The target was an archaeal phosphoribosyl-ATP pyrophosphatase, an enzyme of histidine biosynthesis, and the binder was a 119-residue nanobody.

Target sequence: MDLNILEELEEVIKDRKINPKEGSYVSGLINNENDILEKIGEECTELLISAKDNKNLDHEAADLIFHIMVLYANKDREFNKVLQELRERRD

Starting nanobody: QVQLVESGGGLVQPGGSLRLSCAASGFTFSNYDMYWVRQAPGKGPEWLSHMSYNGSYTKYTDSVKGRFTISRDNAKNTLYLQMNSLKPDDTAVYYCVAQDALTREPYYWGQGTQVTVSS

The predicted pose of the binder on its target:
């Protein structure tokens, strides 16, 4: 399981919050909590559809994960907190 | 240096067909999601179609669904748009657009190719 890709993605997302770039999807989204929440809802719906029709499941799951990571960066939270929560459930 | 060069535009009669090509260079094409966008005179850009980096996902706007087909050949670094049943309303400049599939950064735009549908 390649978790390093999540670290790479998080670093880009954080950078676009601090150093906005013209034409950046993340820069256009990162400072508007309501827009991020709307995207999460949309991607969740797309994931459910993709599961029912057996098309594009990986694509929609990746899109949902991406937007959850944007939400965490909006909240100035490390995405690793998600993994820590899961680990604590075993302890 | 990133380049996207569209070709295949021209004048065509209503009901006709055209195939657009977009030759890409200066980046790893297979890491990028690709889009076709058109802009008609006096109108804002219309995002027509999206194809994921590996070709497994496609989406079309309602106005072209069933008539236009997006495809890509990652071995040739080329994106295509097959346009069938063309209508005068399809007259526009057509742009190829690329976006990093992982980070969504940045959009790269081609220079565009003119498509004119007229009798």
């Amino acid at each position: 399981m390649d978790l390093n890709i999540l670290e790479e993605l998080e670093e880009v997302i954080k950078d676009r919050k601090i150093n906005p770039k013209e034409g950046s999807y993340v820069s256009g989204l990162i400072n508007n909590e309501n827009d991020i929440l709307e995207k999460i809802g949309e991607e969740c719906t797309e994931l459910l559809i993709s599961a029912k029709d057996n098309k594009n499941l990986d694509h929609e799951a990746a899109d949902l994960i991406f937007h959850i990571m944007v939400l965490y960066a909006n909240k100035d939270r490390e995405f690793n907190k998600v993994l820590q929560e899961l680990r604590e459930r075993r302890d | 240096q990133v380049q996207l060069v569209e070709s295949g535009g021209g004048l065509v009669q209503p009901g006709g067909s055209l195939r657009l090509s977009c030759a890409a260079s200066g980046f790893t094409f297979s890491n990028y999601d690709m889009y076709w966008v058109r802009q008609a005179p006096g109108k804002g850009p219309e995002w027509l179609s999206h194809m994921s980096y590996n070709g497994s996902y496609t989406k079309y706007t309602d106005s072209v669904k069933g008539r236009f087909t997006i495809s890509r050949d990652n071995a040739k670094n080329t994106l295509y748009l097959q346009m069938n049943s063309l209508k005068p309303d399809d007259t526009a400049v057509y742009y190829c657009v690329a976006q990093d599939a992982l980070t969504r950064e940045p959009y790269y735009w081609g220079q565009g190719t003119q498509v004119t549908v007229s009798s």

The site comprised target residues I5, E8, L9, V12, R16, Y25, V26, H59, E60, D63 and F66 in helices, and K21, G23, S24 and N56 in loops. Numbering ran sequentially along each chain, without an antibody scheme. All structures were modeled, and every binding effect is a prediction drawn from them rather than a measurement.

All changes were made in the nanobody, and each mutant was built on and compared with the template, the best design up to that point. The first template was the starting nanobody, which could not be placed reliably on the target.

## Mutant 1

The CDR3 changes R104->V + E105->W were predicted to underperform the template. Neighboring charged side chains became hydrophobic, but neither design had a dependable pose, so contacts could not explain the difference.

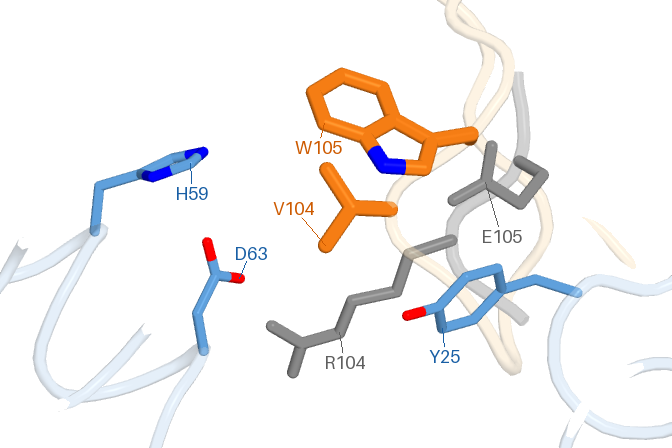
R104->V + E105->W near target Y25, H59 and D63, with the old binder laid onto the new pose (old side chains gray, new ones orange, target residues blue). Dashes in these pictures mark polar contacts in a single prediction; the text counts only contacts that most of the models share.

## Mutant 2

Computationally, the binder carrying Y57->R + L102->S compared unfavorably with the template. It gave up an aromatic ring in CDR2 and an aliphatic side chain in CDR3 for more polar groups, and its placement remained uncertain.

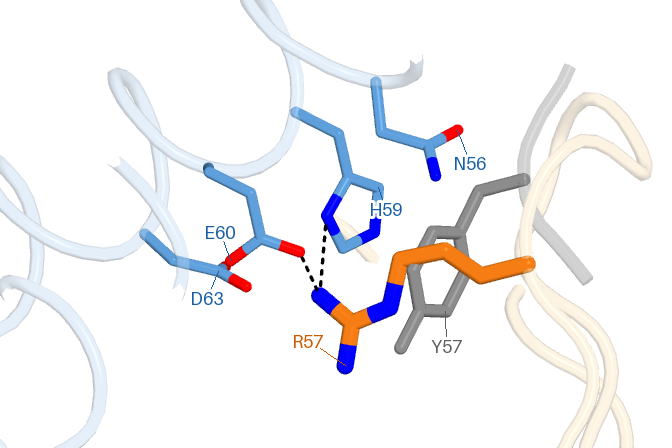
Y57->R near target N56, H59, E60 and D63.

## Mutant 3

Swapping in Q99->E + T103->Y, both in CDR3, left predicted binding about level with the template. Binder Y103 lay against target L9 and V12, a nonpolar surface suited to an aromatic ring, while E99 made no persistent contact. The packing brought no clear advantage, and the template was kept.

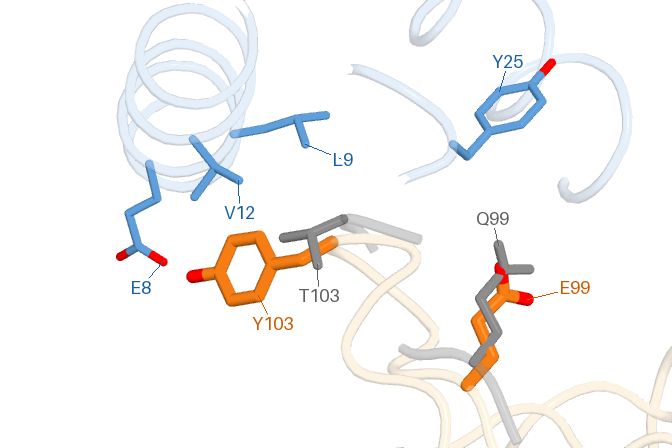
Q99->E + T103->Y near target E8, L9, V12 and Y25.

## Mutant 4

The pair L102->F + T103->F fell below the template in the predictions. Adjacent phenylalanines in CDR3 yielded no reliable pose, suggesting that added hydrophobic bulk was not sufficient to anchor the loop.

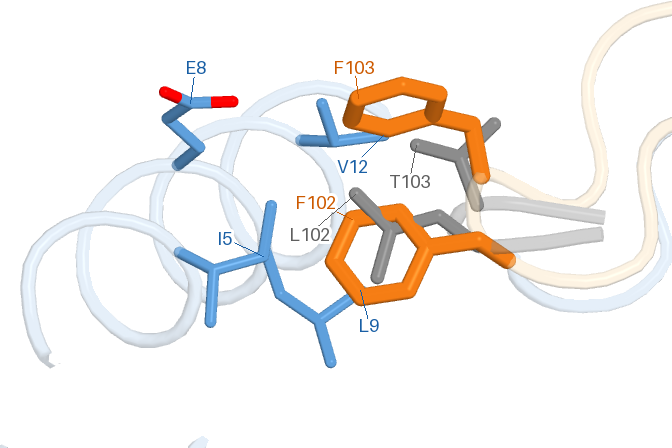
L102->F + T103->F near target I5, E8, L9 and V12.

## Mutant 5

With Y57->F + E105->G, modeled binding was poorer than the template's. The changes removed a hydroxyl from CDR2 and an acidic side chain from CDR3. Without a settled pose, the cause could not be traced.

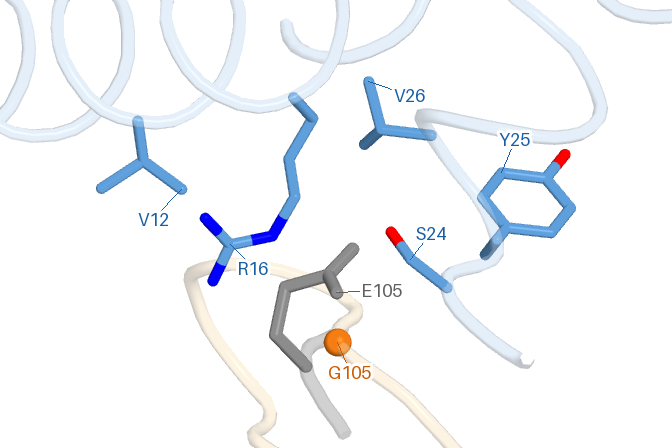
E105->G near target V12, R16, S24, Y25 and V26.

## Mutant 6

Introducing L102->S + R104->H gave a weaker predicted binder. CDR3 lost nonpolar surface at 102 and most of its positive charge at 104. Placement was again uncertain, and the starting nanobody remained the template.

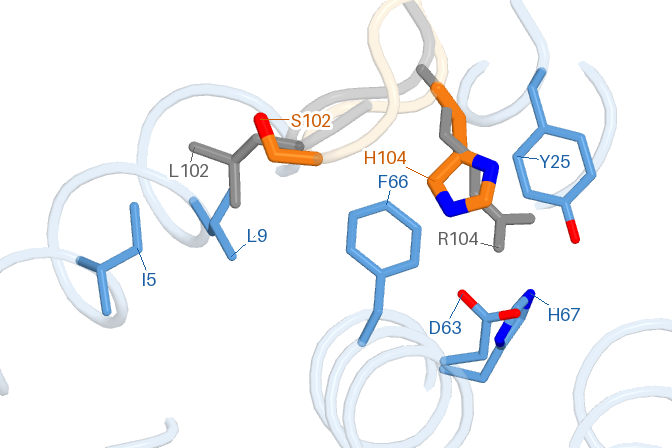
L102->S + R104->H near target I5, L9, Y25, D63, F66 and H67.

## Mutant 7

The CDR3 changes R104->K + Y107->L were predicted to outperform the template, and a defined pose emerged. Binder K104 packed against target Y25 and F66 and formed a salt bridge with target D63. Lysine plausibly suited this spot because its methylene chain could lie along the rings while its amine reached the acid. Binder L107 only grazed target G23, although removing the tyrosine could also have contributed. This mutant became the template.

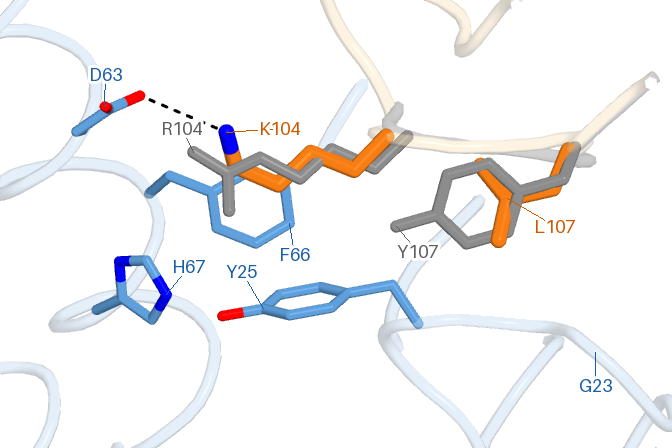
R104->K + Y107->L near target G23, Y25, D63, F66 and H67.

## Mutant 8

Computationally, the binder carrying L102->Q + L107->Y compared very unfavorably with the template and lost its defined pose. Binder L102 had rested on target I5 and L9, aliphatic partners less suited to a polar amide. The return of tyrosine at 107 could equally have been responsible.

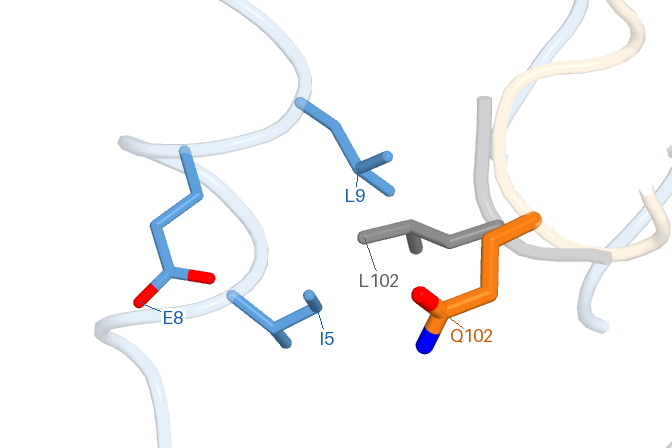
L102->Q near target I5, E8 and L9.

## Mutant 9

Swapping in Q99->E + P106->I + L107->D produced a stronger predicted binder. None of these CDR3 residues held a persistent contact, and the light touches of binder Q99 on target Y25 and binder L107 on target G23 disappeared. Elsewhere, binder L102 gained packing on target E8, while binder E105 lost packing on target R16. The contacts did not explain the gain, though replacing proline may have let the loop adjust. All three changes were carried forward.

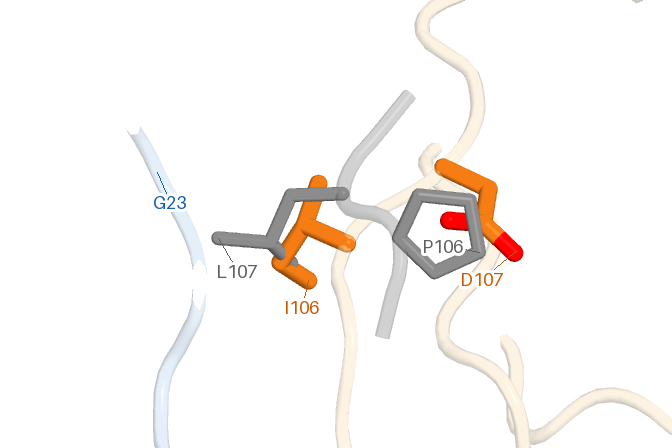
P106->I + L107->D near target G23.

## Mutant 10

The set S52->T + K104->Y + E105->D was predicted to underperform the template. In CDR2, T52 brushed target H59 as serine had. Binder Y104 still packed on target Y25 and F66, but a hydrogen bond replaced the salt bridge to target D63. The shorter D105 kept glutamate's contacts with target R16 and S24 but lost its salt bridge to target K21.

Binder D107 paired with that lysine instead, and binder I106 gained a backbone hydrogen bond to target G23. These additions apparently did not offset the altered charge pairing at 104 and 105.

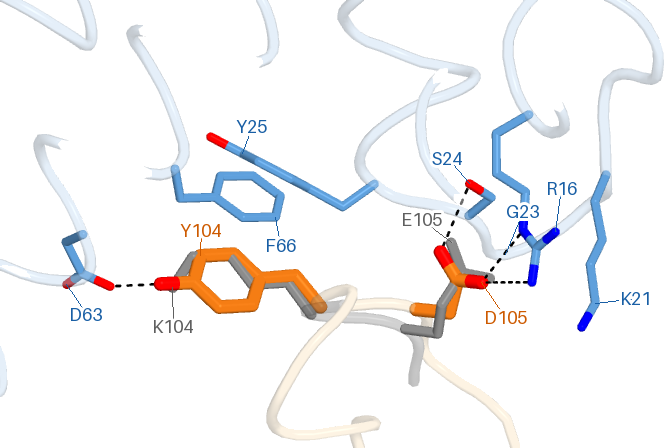
K104->Y + E105->D near target R16, K21, G23, S24, Y25, D63 and F66.

## Mutant 11

With K104->L + E105->F, computed binding fell far below the template's, and no reliable pose remained. Neither hydrophobic replacement could reproduce the salt bridges from binder K104 to target D63 or from binder E105 to target R16 and K21. The loop probably depended on this charge complementarity.

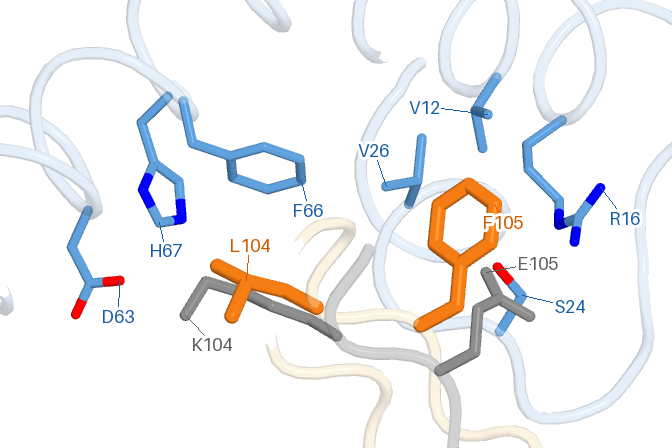
K104->L + E105->F near target V12, R16, S24, V26, D63, F66 and H67.

## Mutant 12

Introducing Y57->F + L102->M weakened predicted binding. Binder F57 packed on target N56 and H59 as tyrosine had, and M102 retained target I5 and L9 but no longer touched E8. Flexible methionine may have fitted less snugly than branched leucine, or the missing hydroxyl at 57 may have mattered.

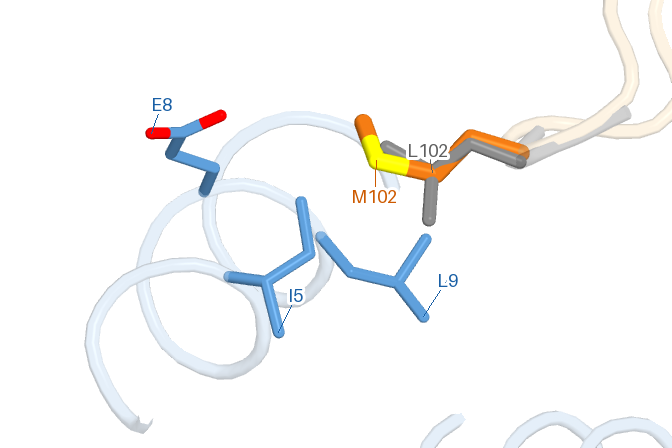
L102->M near target I5, E8 and L9.

## Mutant 13

The changes D33->N + L102->E were predicted to underperform the template by a wide margin, and the pose became uncertain. Binder D33, in CDR1, had made no lasting contact, whereas L102 had packed on target I5, E8 and L9. A carboxylate facing aliphatic residues and another acid was the likelier cause, although it was not tested alone.

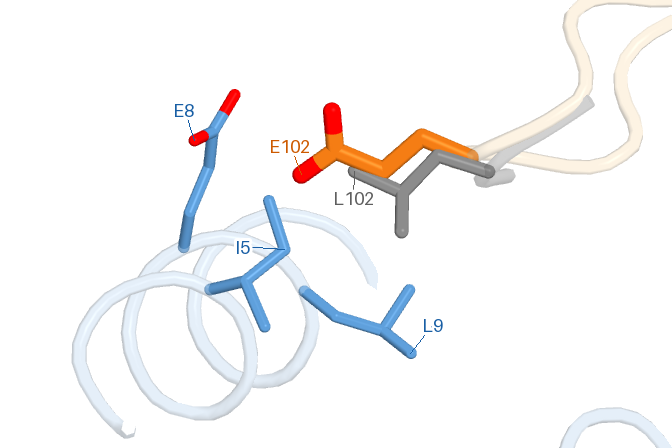
L102->E near target I5, E8 and L9, with the mutant laid onto the earlier design's pose.

## Mutant 14

Computationally, the binder carrying S56->L + T103->Y bound far more favorably than the template. In CDR2, L56 only skimmed target N56, as serine had. Binder Y103 kept threonine's packing on target V12 and added a hydrogen bond to target E8, its ring and hydroxyl matching a partly nonpolar, partly acidic surface.

Binder K104 and I106 gained backbone hydrogen bonds to target Y25 and G23, respectively, and binder E105 regained packing on target R16, while binder L102 lost contact with target E8. The tyrosine may have helped seat the whole loop, but it was not isolated from S56->L. Its lack of benefit in mutant 3 suggested a dependence on the surrounding residues. This mutant became the template.

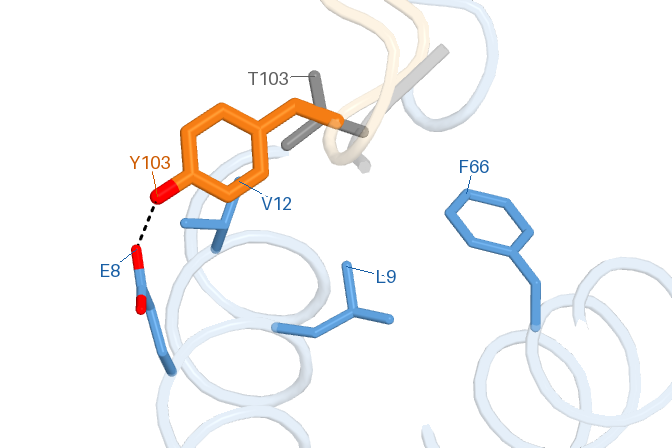
T103->Y near target E8, L9, V12 and F66.

## Mutant 15

Swapping in Y103->F + K104->E + I106->K left a much weaker predicted binder with no dependable pose. Phenylalanine lacked the hydroxyl that had bonded to target E8, and glutamate put a negative charge where lysine had paired with target D63. Binder K106 added a positive charge to a position that had bonded to target G23 through its backbone. Repulsion at 104 was a plausible cause, but the effects could not be separated.

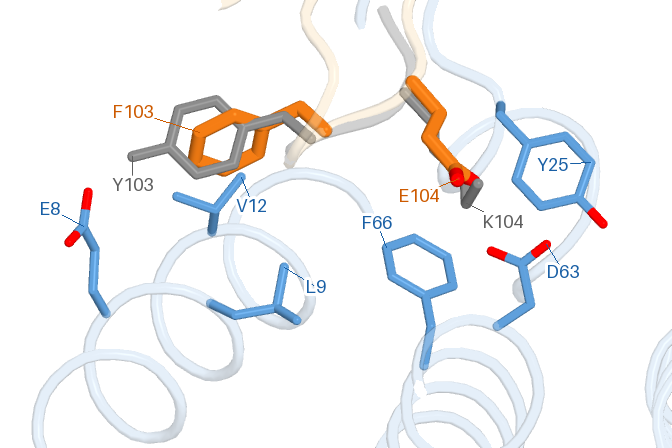
Y103->F + K104->E near target E8, L9, V12, Y25, D63 and F66, with the mutant laid onto the earlier design's pose.

## Mutant 16

The set L102->F + Y103->S + E105->A fell far short of the template in the predictions and could not be placed reliably. Serine was probably too short to span target E8 and V12, and alanine could not replace glutamate's polar bonds to target R16, K21 and S24. The larger ring at 102 evidently did not compensate.

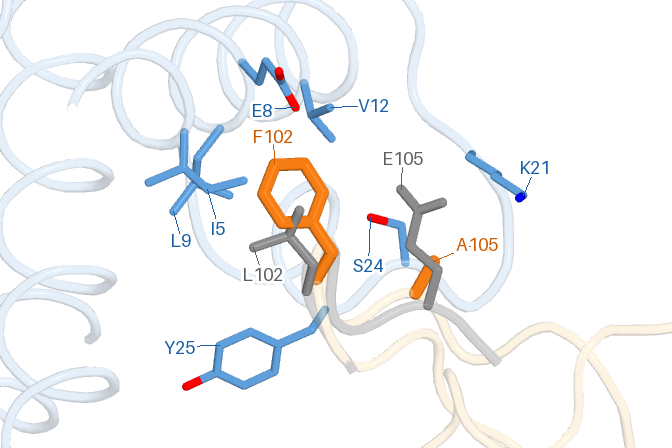
L102->F + E105->A near target I5, E8, L9, V12, K21, S24 and Y25.

## Mutant 17

With Y57->Q + L102->W, modeled binding was far poorer than the template's. Binder Q57 retained packing on target N56 and H59 and added a hydrogen bond to the former. Binder W102 spread beyond target I5 and L9 onto E8 and V12, and binder E105 gained packing on target K21.

However, binder Y103 lost its hydrogen bond to target E8, and binder K104 lost its salt bridge to target D63. The bulky indole may have displaced the loop, broadening contact at the expense of specific polar pairs.

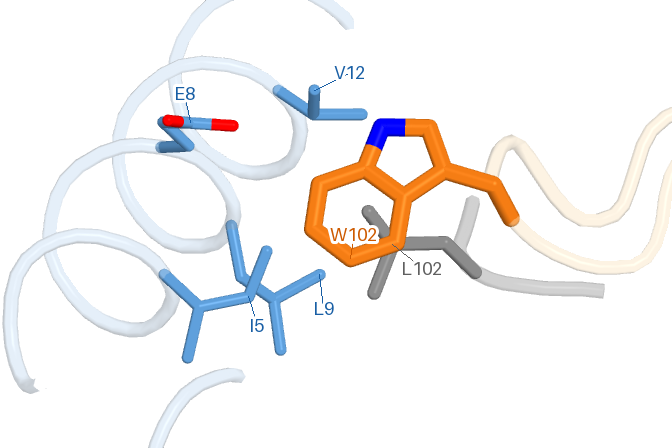
L102->W near target I5, E8, L9 and V12.

## Final design and interface preferences

The best design was mutant 14, which carried S56->L + Q99->E + T103->Y + R104->K + P106->I + Y107->D. It had a confidently modeled interface and was predicted to bind far better than the starting nanobody.

Final nanobody: QVQLVESGGGLVQPGGSLRLSCAASGFTFSNYDMYWVRQAPGKGPEWLSHMSYNGLYTKYTDSVKGRFTISRDNAKNTLYLQMNSLKPDDTAVYYCVAEDALYKEIDYWGQGTQVTVSS

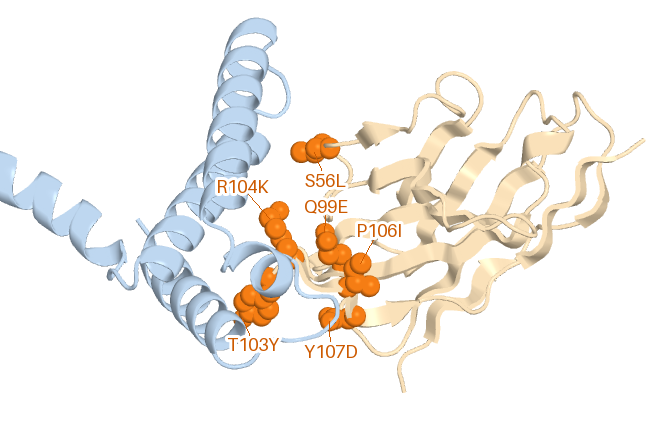
The final complex, with the target pale blue, the binder pale orange and side chains differing from the start shown as orange spheres.

The predictions favored an interface carried by CDR3 positions 102 to 106. They favored leucine at 102 against target I5 and L9, and tyrosine at 103 to cover target V12 and hydrogen bond to E8. At 104 they favored lysine, lying along target Y25 and F66 and pairing with D63, and at 105 glutamate, long enough to engage target R16, K21 and S24. Backbone hydrogen bonds from binder 104 and 106 to target Y25 and G23 completed the loop's attachment, while CDR2 Y57 packed on target N56 and H59.

The predictions disfavored designs with polar, acidic or aromatic residues (or even methionine) at 102, loss of the Y103 hydroxyl, neutral or reversed charge at 104, a shortened or uncharged side chain at 105, or replacement of Y57. Because changes always came in combination, these preferences remained inferences. Overall, the models favored moderately sized nonpolar packing alongside matched charges over added bulk.